A phenylalanine on a strand of the target met three side chains from the tail end of the starting binder. That target was the histone acetyltransferase HPA2 from Geomicrobium, and the binder was a three-helix miniprotein of 65 residues. All structures and outcomes here were computed, not measured.

The target: MIEYRDATNDDFERLVSLRTTAMIHDFKRHELDLNRTKEFFRKSFKAVYTQMLYMNDDWVGCVALHPDDEYDTELKHYYIHAAYRGKGIGKHVLQSIIERQRLDNKNLCLYVFKESAAIPMYEKHGFVEVEVGDFTHRLALWQKPPL

The starting binder: MKVEEMVDIIDKIFEENKKKYGVKEGFKKAVEEAKELEKRLLRRGKRKSASYLKRRIIEMTMELI

In silico complex, binder last:
């Protein structure tokens, strides 16, 4: 069973390490400087929207859910610790998030780098492209009736 | 144009559009402005400055993700 615990600002450095390992292929593909990716994360990380994921007291990842004016909830900073990848944990947590948002009558959206390895997982769960930027896709999952 | 001046111009483009239009729409408008600057730099043979601008645009994309 996955436990969600509130993040604090003290989690920043370990979240930087987690993000770097989770996104290393994207960072290398775009030749991004790691110090600069860290500084952008410092601006975007909000502990109040971020939860740390635990399984049997082991830290296994993080996820942030931000309010979104257009799609109700934005999924950000979703990373699974390298030691726990490939075990279905990421799919399980995503399904739980989707169900909770559905029960709360909320849609979901996210941004992802083009060619990210995560895209097939989101598409298998019903996320569809709603916008294409120069370097990103915006994906959304429609769960509530149109107004 | 020096790299230091380029940093100031790029940061200003992004911050002003973000203030005016918000993070998401401001980012889109800032990218459009920066791409026009990139085209002008390339037409003037300023390949190093244009390469730096392109890298900066990609780095600013991290604010969305």
């Amino acid at each position: 069973m996955i436990e969600y615990r509130d993040a604090t600002n003290d989690d920043f450095e370990r979240l930087v390490s987690l993000r770097t390992t989770a996104m290393i292929h994207d960072f290398k593909r775009h030749e991004l400087d790691l110090n600069r990716t860290k500084e952008f994360f410092r601006k975007s990380f909000k502990a109040v929207y971020t939860q740390m994921l635990y399984m049997n007291d082991d830290w296994v990842g993080c996820v942030a859910l931000h309010p979104d004016d257009e799609y109700d909830t934005e999924l950000k900073h979703y990373y699974i610790h390298a030691a726990y990848r490939g075990k279905g944990i990421g799919k399980h947590v995503l399904q739980s998030i989707i169900e909770r948002q559905r029960l709360d009558n909320k849609n979901l959206c996210l941004y992802v780098f083009k060619e990210s390895a995560a895209i097939p997982m989101y598409e298998k769960h019903g996320f569809v492209e709603v916008e294409v930027g120069d370097f990103t896709h915006r994906l959304a999952l429609w769960q509530k009736p149109p107004l | 144009m020096k790299v230091e001046e380029m940093v100031d111009i790029i940061d200003k483009i992004f911050e002003e559009n973000k203030k005016k239009y918000g993070v998401k729409e401001g980012f889109k408008k800032a990218v459009e402005e920066a791409k026009e600057l990139e085209k002008r730099l390339l037409r003037r043979g300023k390949r190093k400055s244009a390469s730096y601008l392109k890298r900066r645009i990609i780095e600013m994309t991290m604010e969305l993700i």

The phenylalanine was Phe113, and its binder partners were Thr61, Met62 and Ile65. The target's Phe40, Tyr111 and Phe135 offered more aromatic surface, while its Arg36 and several acidic residues formed salt bridges. Each mutant was made from, and compared with, the best design so far, which we'll call the parent.

## Mutant 1

For R56Y+I58M+I65Y, the computed result was weaker binding. In the parent, Ile58 had rested against the target's His30, Leu32 and Phe135, and Ile65 against its Tyr111, Phe113 and Thr136. The mutant could not be placed reliably, and no single change could be blamed.

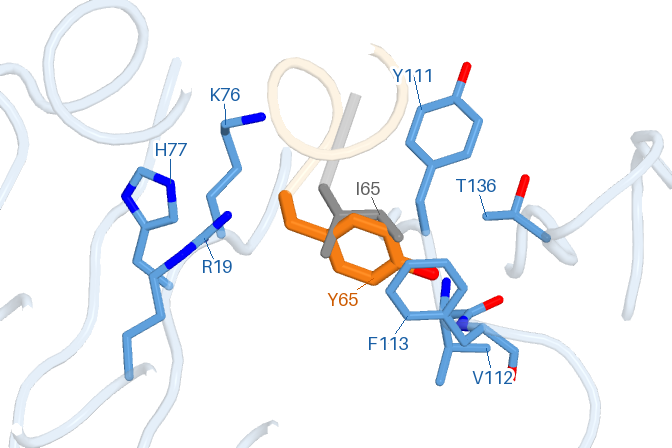
I65Y is shown near target Tyr111, Phe113 and Thr136, with the old side chain gray, the new one orange and target residues blue. Dashes in these pictures mark polar contacts in a single prediction; a bond that most other predictions lack is treated as absent in the text.

## Mutant 2

With K24I+E59S+M62V, the binder was predicted to grip worse. The changes removed charges that had paired with target Asp68, Glu74 and Arg36, and shortened a methionine that had reached three target phenylalanines. Any of these losses could have mattered; no dependable pose emerged.

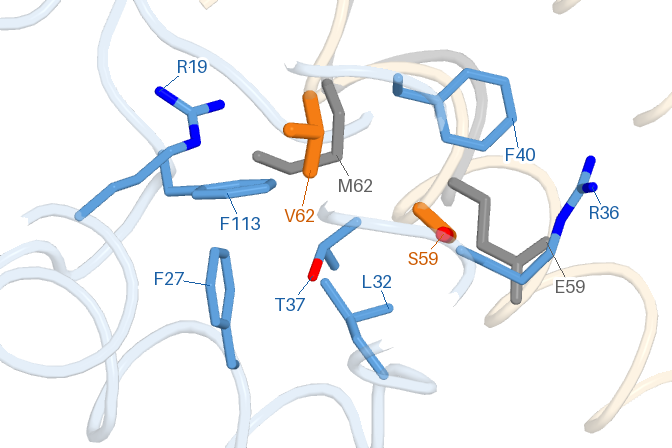
M62V and E59S appear with target Phe27, Arg36, Phe40 and Phe113.

## Mutant 3

The predicted outcome of K29F for target engagement was an improvement. Neither side chain at this helix 2 position kept contact with the target, so the contacts did not explain the gain. This mutant became the parent.

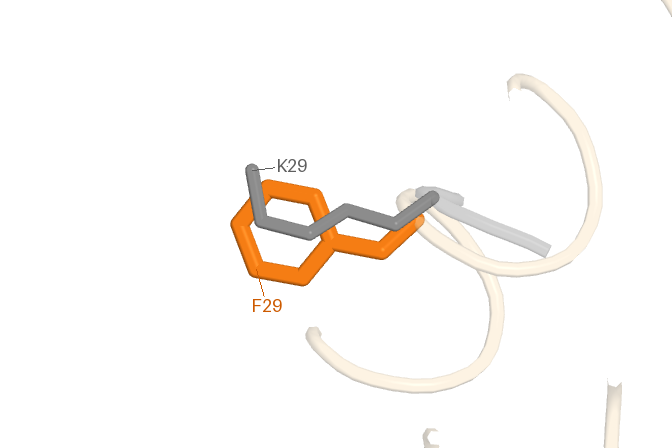
K29F is shown with no target residue near enough to draw.

## Mutant 4

The model suggested that M60L left affinity lower than before. Both side chains lay against target Phe40. Perhaps flexible methionine fitted the ring better in this parent, but the contacts showed no difference.

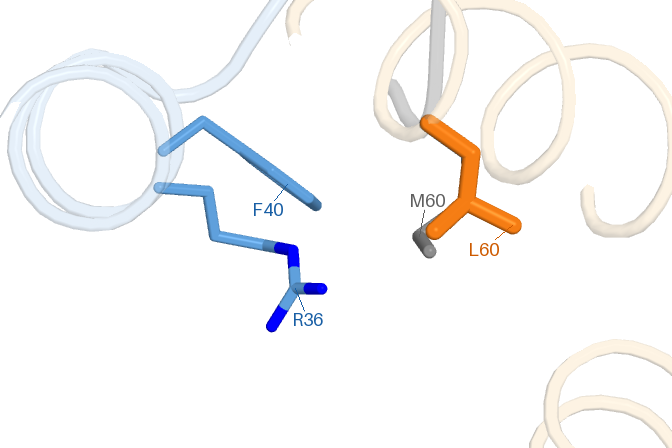
M60L sits beside target Arg36 and Phe40.

## Mutant 5

E63P was a strongly affinity-reducing change in the modelled complex. The binder's Glu63 had only grazed target Phe40, Ser44 and Lys76, yet the mutant had no reliable pose. Proline lacks the backbone hydrogen a helix needs, so it probably distorted the end of helix 3.

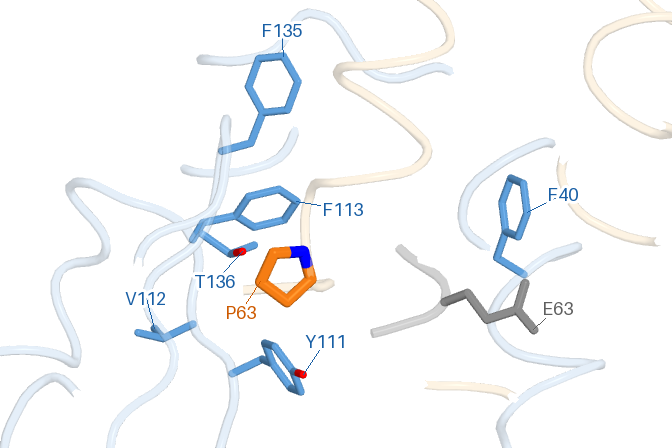
E63P is laid onto the parent's pose, near target Phe40, Tyr111 and Phe113.

## Mutant 6

Weaker binding was computed for E59R. The binder's Glu59 had touched target Leu32 and formed a salt bridge with target Arg36. Reversing its charge likely turned attraction into repulsion, though the mutant's placement was uncertain.

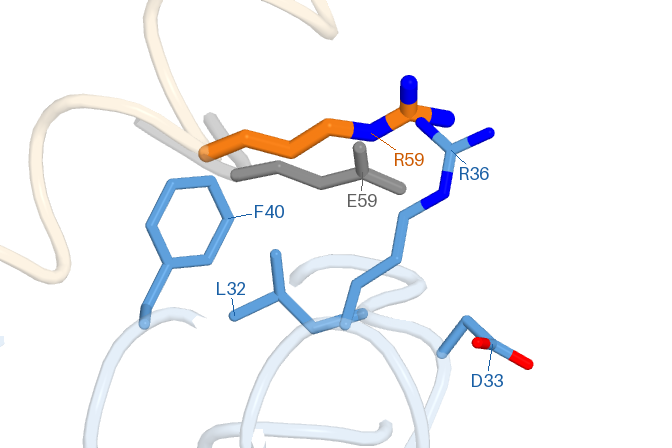
E59R is shown with target Leu32, Asp33, Arg36 and Phe40.

## Mutant 7

With K24W, the binder's predicted grip was far worse. Its Lys24 had bridged to the target's Asp68 and Glu74 while lying against target Tyr111. Tryptophan offered bulk without charge, which may be why no convincing pose remained.

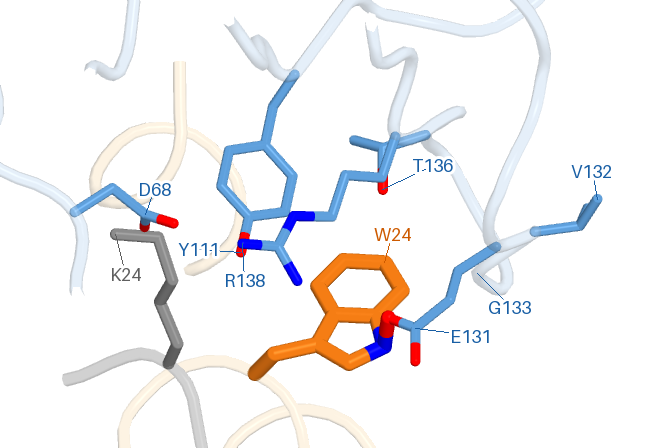
K24W appears among target Asp68, Tyr111, Glu131 and Arg138.

## Mutant 8

For K24T, the modelled outcome was a loss of engagement. Threonine merely brushed target Tyr111 and Arg138, and both salt bridges vanished, the likeliest cause. Elsewhere, binder Lys28 came near the like-charged target Arg138, and binder Glu59 gained contact with target Phe40.

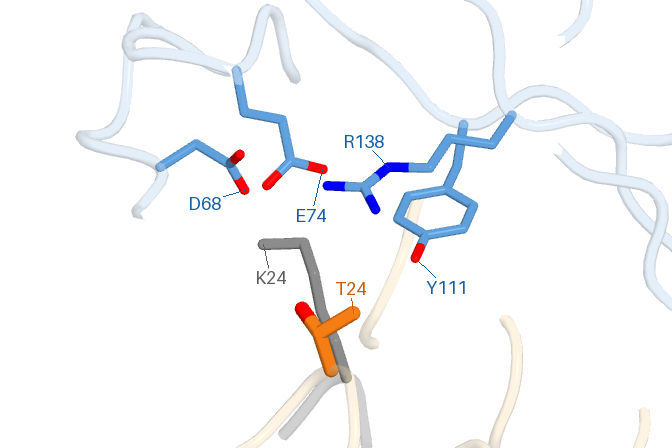
K24T is shown with target Asp68, Glu74, Tyr111 and Arg138.

## Mutant 9

The model put affinity far lower after K24V+T61S+I65L. Besides removing the lysine's charge, this altered two binder residues that had leaned on target Phe113. With no trustworthy pose, their separate costs stayed unknown.

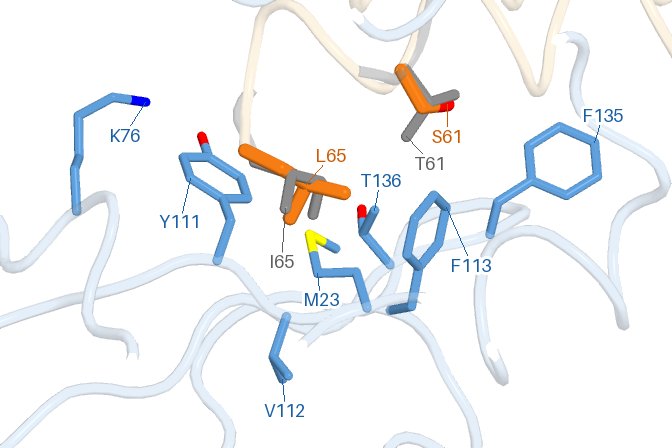
I65L and T61S appear beside target Tyr111, Phe113 and Thr136.

## Mutant 10

M62E was predicted to be roughly affinity-neutral. Methionine had nestled against the target's Phe27, Thr37, Phe40 and Phe113. Glutamate kept only Thr37 but formed a salt bridge with target Arg19. That pairing, with new packing by binder Arg56, Ile58 and Glu59, plausibly offset the loss. The parent kept methionine.

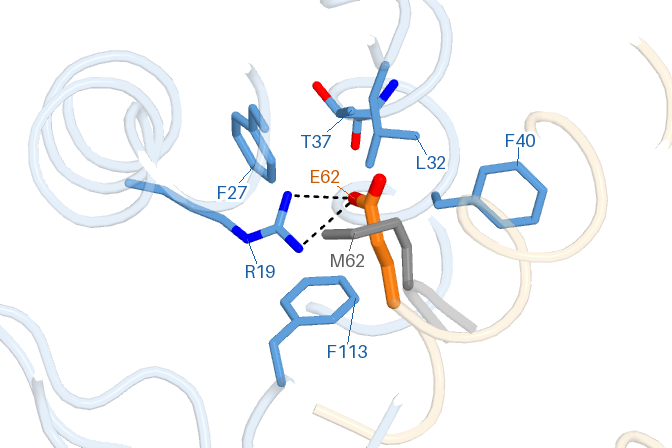
M62E is shown among target Arg19, Phe27, Thr37, Phe40 and Phe113.

## Mutant 11

For E15D+E59I+M60W, computed binding was weaker. The binder's Asp15 lost a glancing contact with target Lys43, while its Trp60 stayed on target Phe40, joined by its Glu63. Isoleucine at 59 touched target Arg36, Thr37 and Phe40 but could form no salt bridge. The added packing apparently did not make up for the losses.

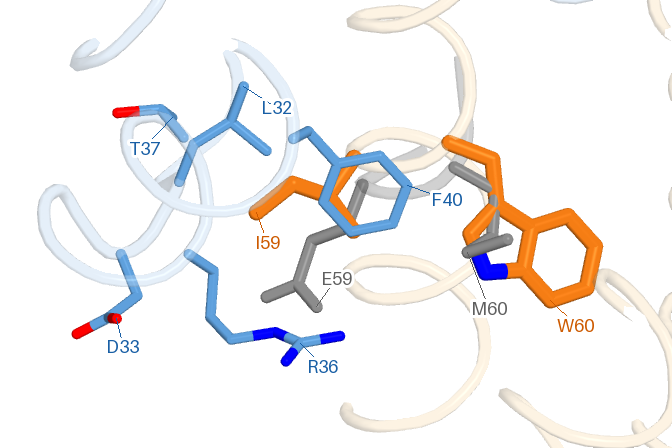
E59I and M60W appear with target Arg36, Thr37 and Phe40.

## Mutant 12

With K24D+I57L+L64E, the binder was expected to grip far worse. An acid replaced the lysine facing target Asp68 and Glu74, another replaced the leucine on target Tyr111, and the side chain on target Phe135 changed shape. Repulsion was a plausible contributor, but the pose was unresolved.

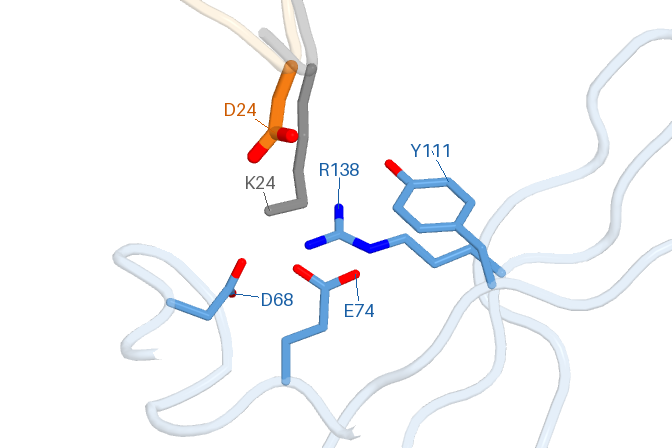
K24D is laid onto the parent's pose, by target Asp68, Glu74, Tyr111 and Arg138.

## Mutant 13

The predicted outcome of L64G was a large loss of engagement. The binder's Leu64 had covered target Tyr111 and hydrogen-bonded through its backbone to target Lys76. Glycine removed the side chain and may have frayed the helix end; no credible pose survived.

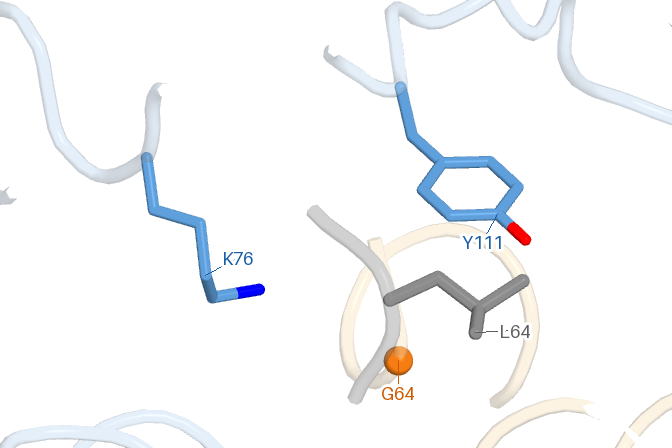
L64G is overlaid on the parent's pose, beside target Lys76 and Tyr111.

## Mutant 14

The model suggested that K24E+E59D+I65K left affinity much lower. These changes reversed the charge at binder position 24, shortened the partner of target Arg36, and put a charge where isoleucine had met largely hydrophobic surface. Each could have hurt, and the mutant could not be positioned with confidence.

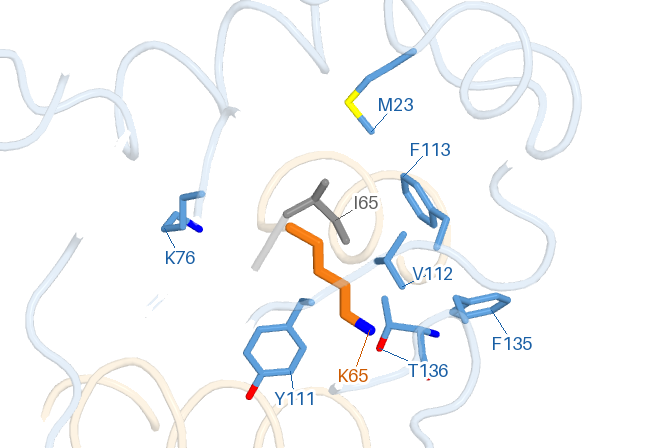
I65K is laid onto the parent's pose, among target Met23, Tyr111, Val112 and Phe113.

## Mutant 15

M62H was a sharply affinity-reducing change in the prediction. No reliable pose emerged. A rigid, polar ring presumably could neither follow methionine among the target's phenylalanines nor pair with target Arg19 as glutamate had.

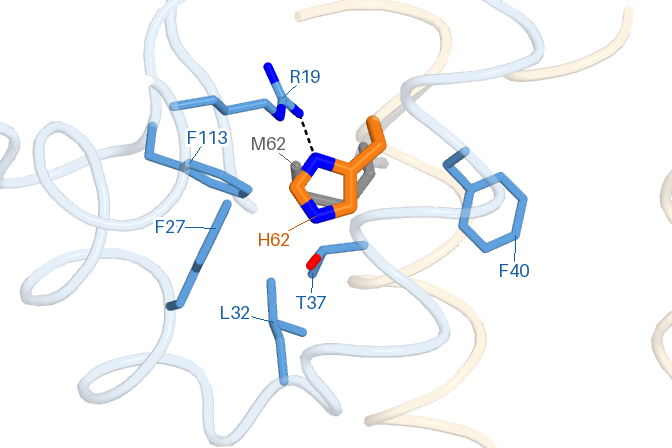
M62H appears with target Arg19, Phe27, Phe40 and Phe113.

## Mutant 16

Essentially unaltered binding was computed for R55H. Histidine gave up the salt bridge to target Glu31, but still lay against that residue and hydrogen-bonded to its backbone. The exchange seemed about even, and the parent kept arginine.

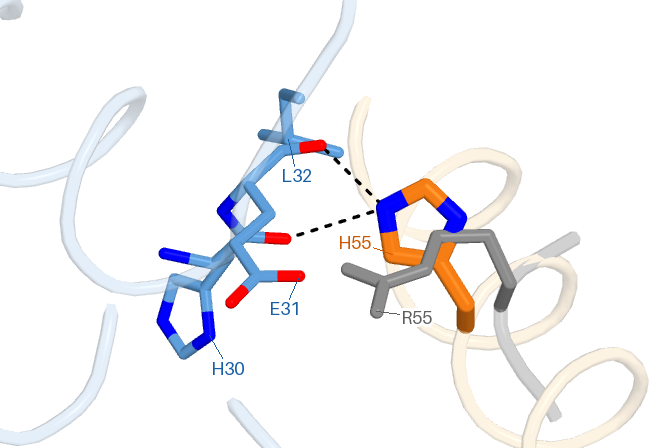
R55H sits beside target His30, Glu31 and Leu32.

## Mutant 17

With D11E+K24R+M60L, the binder was predicted to grip far better. Its longer Glu11 made a salt bridge with target Arg36, which aspartate had scarcely reached. Its Arg24 traded the target's Asp68 and Glu74 for Glu70 and Glu131, stayed on target Tyr111, and lay against target Arg138 despite their like charges. The binder's Phe27, Arg56 and Ile58 also gained packing.

Leucine at 60 remained on target Phe40. Since M60L alone had been unfavorable, the gain probably came from one or both of the other changes. All three passed into the new parent.

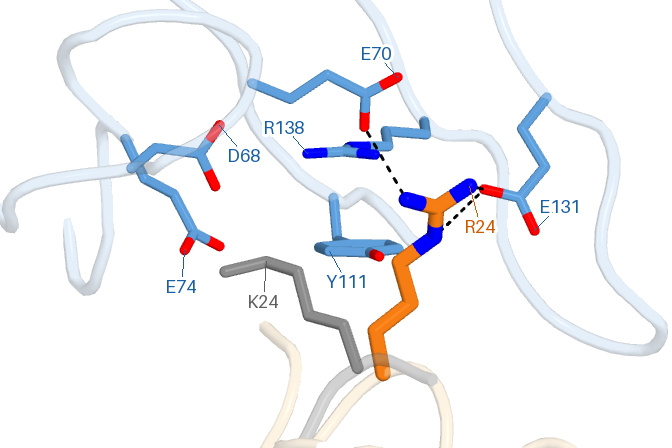
K24R is shown with target Asp68, Glu70, Glu74, Tyr111, Glu131 and Arg138.

## Mutant 18

The modelled outcome of A34W was improved engagement. Alanine had made no lasting contact, whereas tryptophan reached from helix 2 to the target's loop at Asp134 and Phe135. This added surface apparently outweighed a lost hydrogen bond from the backbone of binder Glu63 to target Lys76. The change was carried forward.

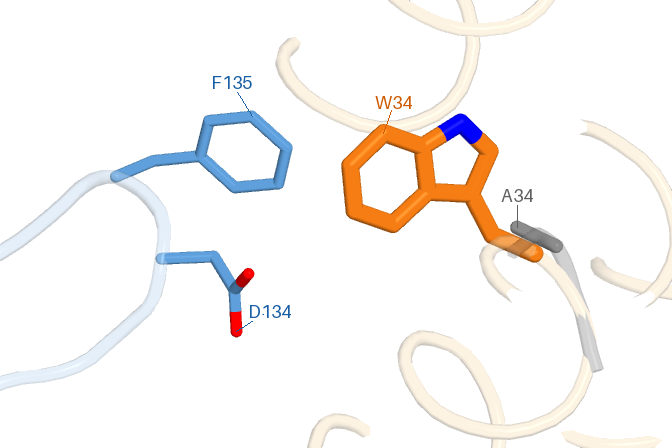
A34W appears beside target Asp134 and Phe135.

## Mutant 19

According to the model, I65Y left affinity far lower than before. Tyrosine added hydrogen bonds to target Arg19 and Thr136 but lost isoleucine's contact with target Phe113. The binder's Arg24, Trp34 and Thr61 also lost packing, suggesting that the larger ring unsettled the wider interface.

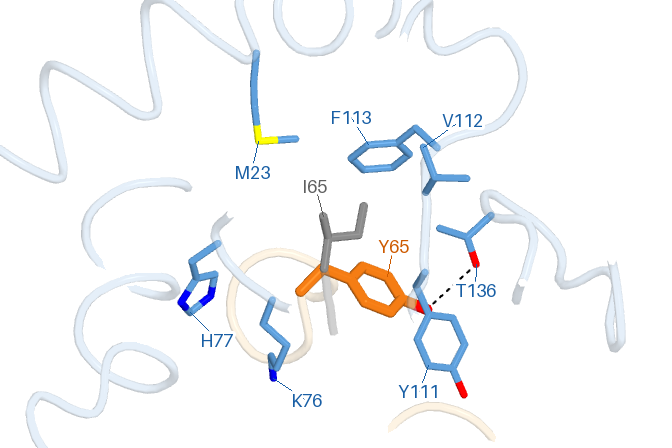
I65Y is shown with target His77, Tyr111, Phe113 and Thr136.

## The design and its lessons

The best design was mutant 18, carrying D11E+K24R+K29F+A34W+M60L. Its predicted binding was far better than the starting binder's, and its interface was modelled with confidence.

Its sequence: MKVEEMVDIIEKIFEENKKKYGVREGFKFAVEEWKELEKRLLRRGKRKSASYLKRRIIELTMELI

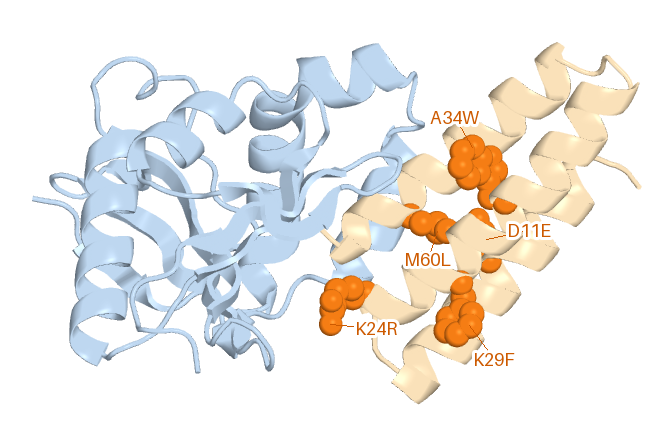
The whole final complex shows the target in pale blue, the binder in pale orange, and side chains differing from the start as orange spheres.

So what did this target want? The predictions favored a largely hydrophobic face on helix 3 and its tail, with binder Ile58, Leu60, Thr61, Met62, Leu64 and Ile65 spread over target Phe40, Tyr111, Phe113 and Phe135. They also favored a large aromatic at binder position 34 and, for unexplained reasons, phenylalanine at 29.

Around that face, they favored complementary charges on the binder: a long, positive side chain at 24 toward the target's acids, and glutamate at 59, and possibly 11, toward target Arg36. They tolerated histidine at 55 and glutamate at 62, each of which found a replacement polar contact.

They disfavored removing the positive charge at binder position 24, reversing the charge at 59, and placing proline at 63 or glycine at 64. They also weighed against histidine at 62 and tyrosine at 65, where extra hydrogen bonds seemed a poor substitute for a close hydrophobic fit.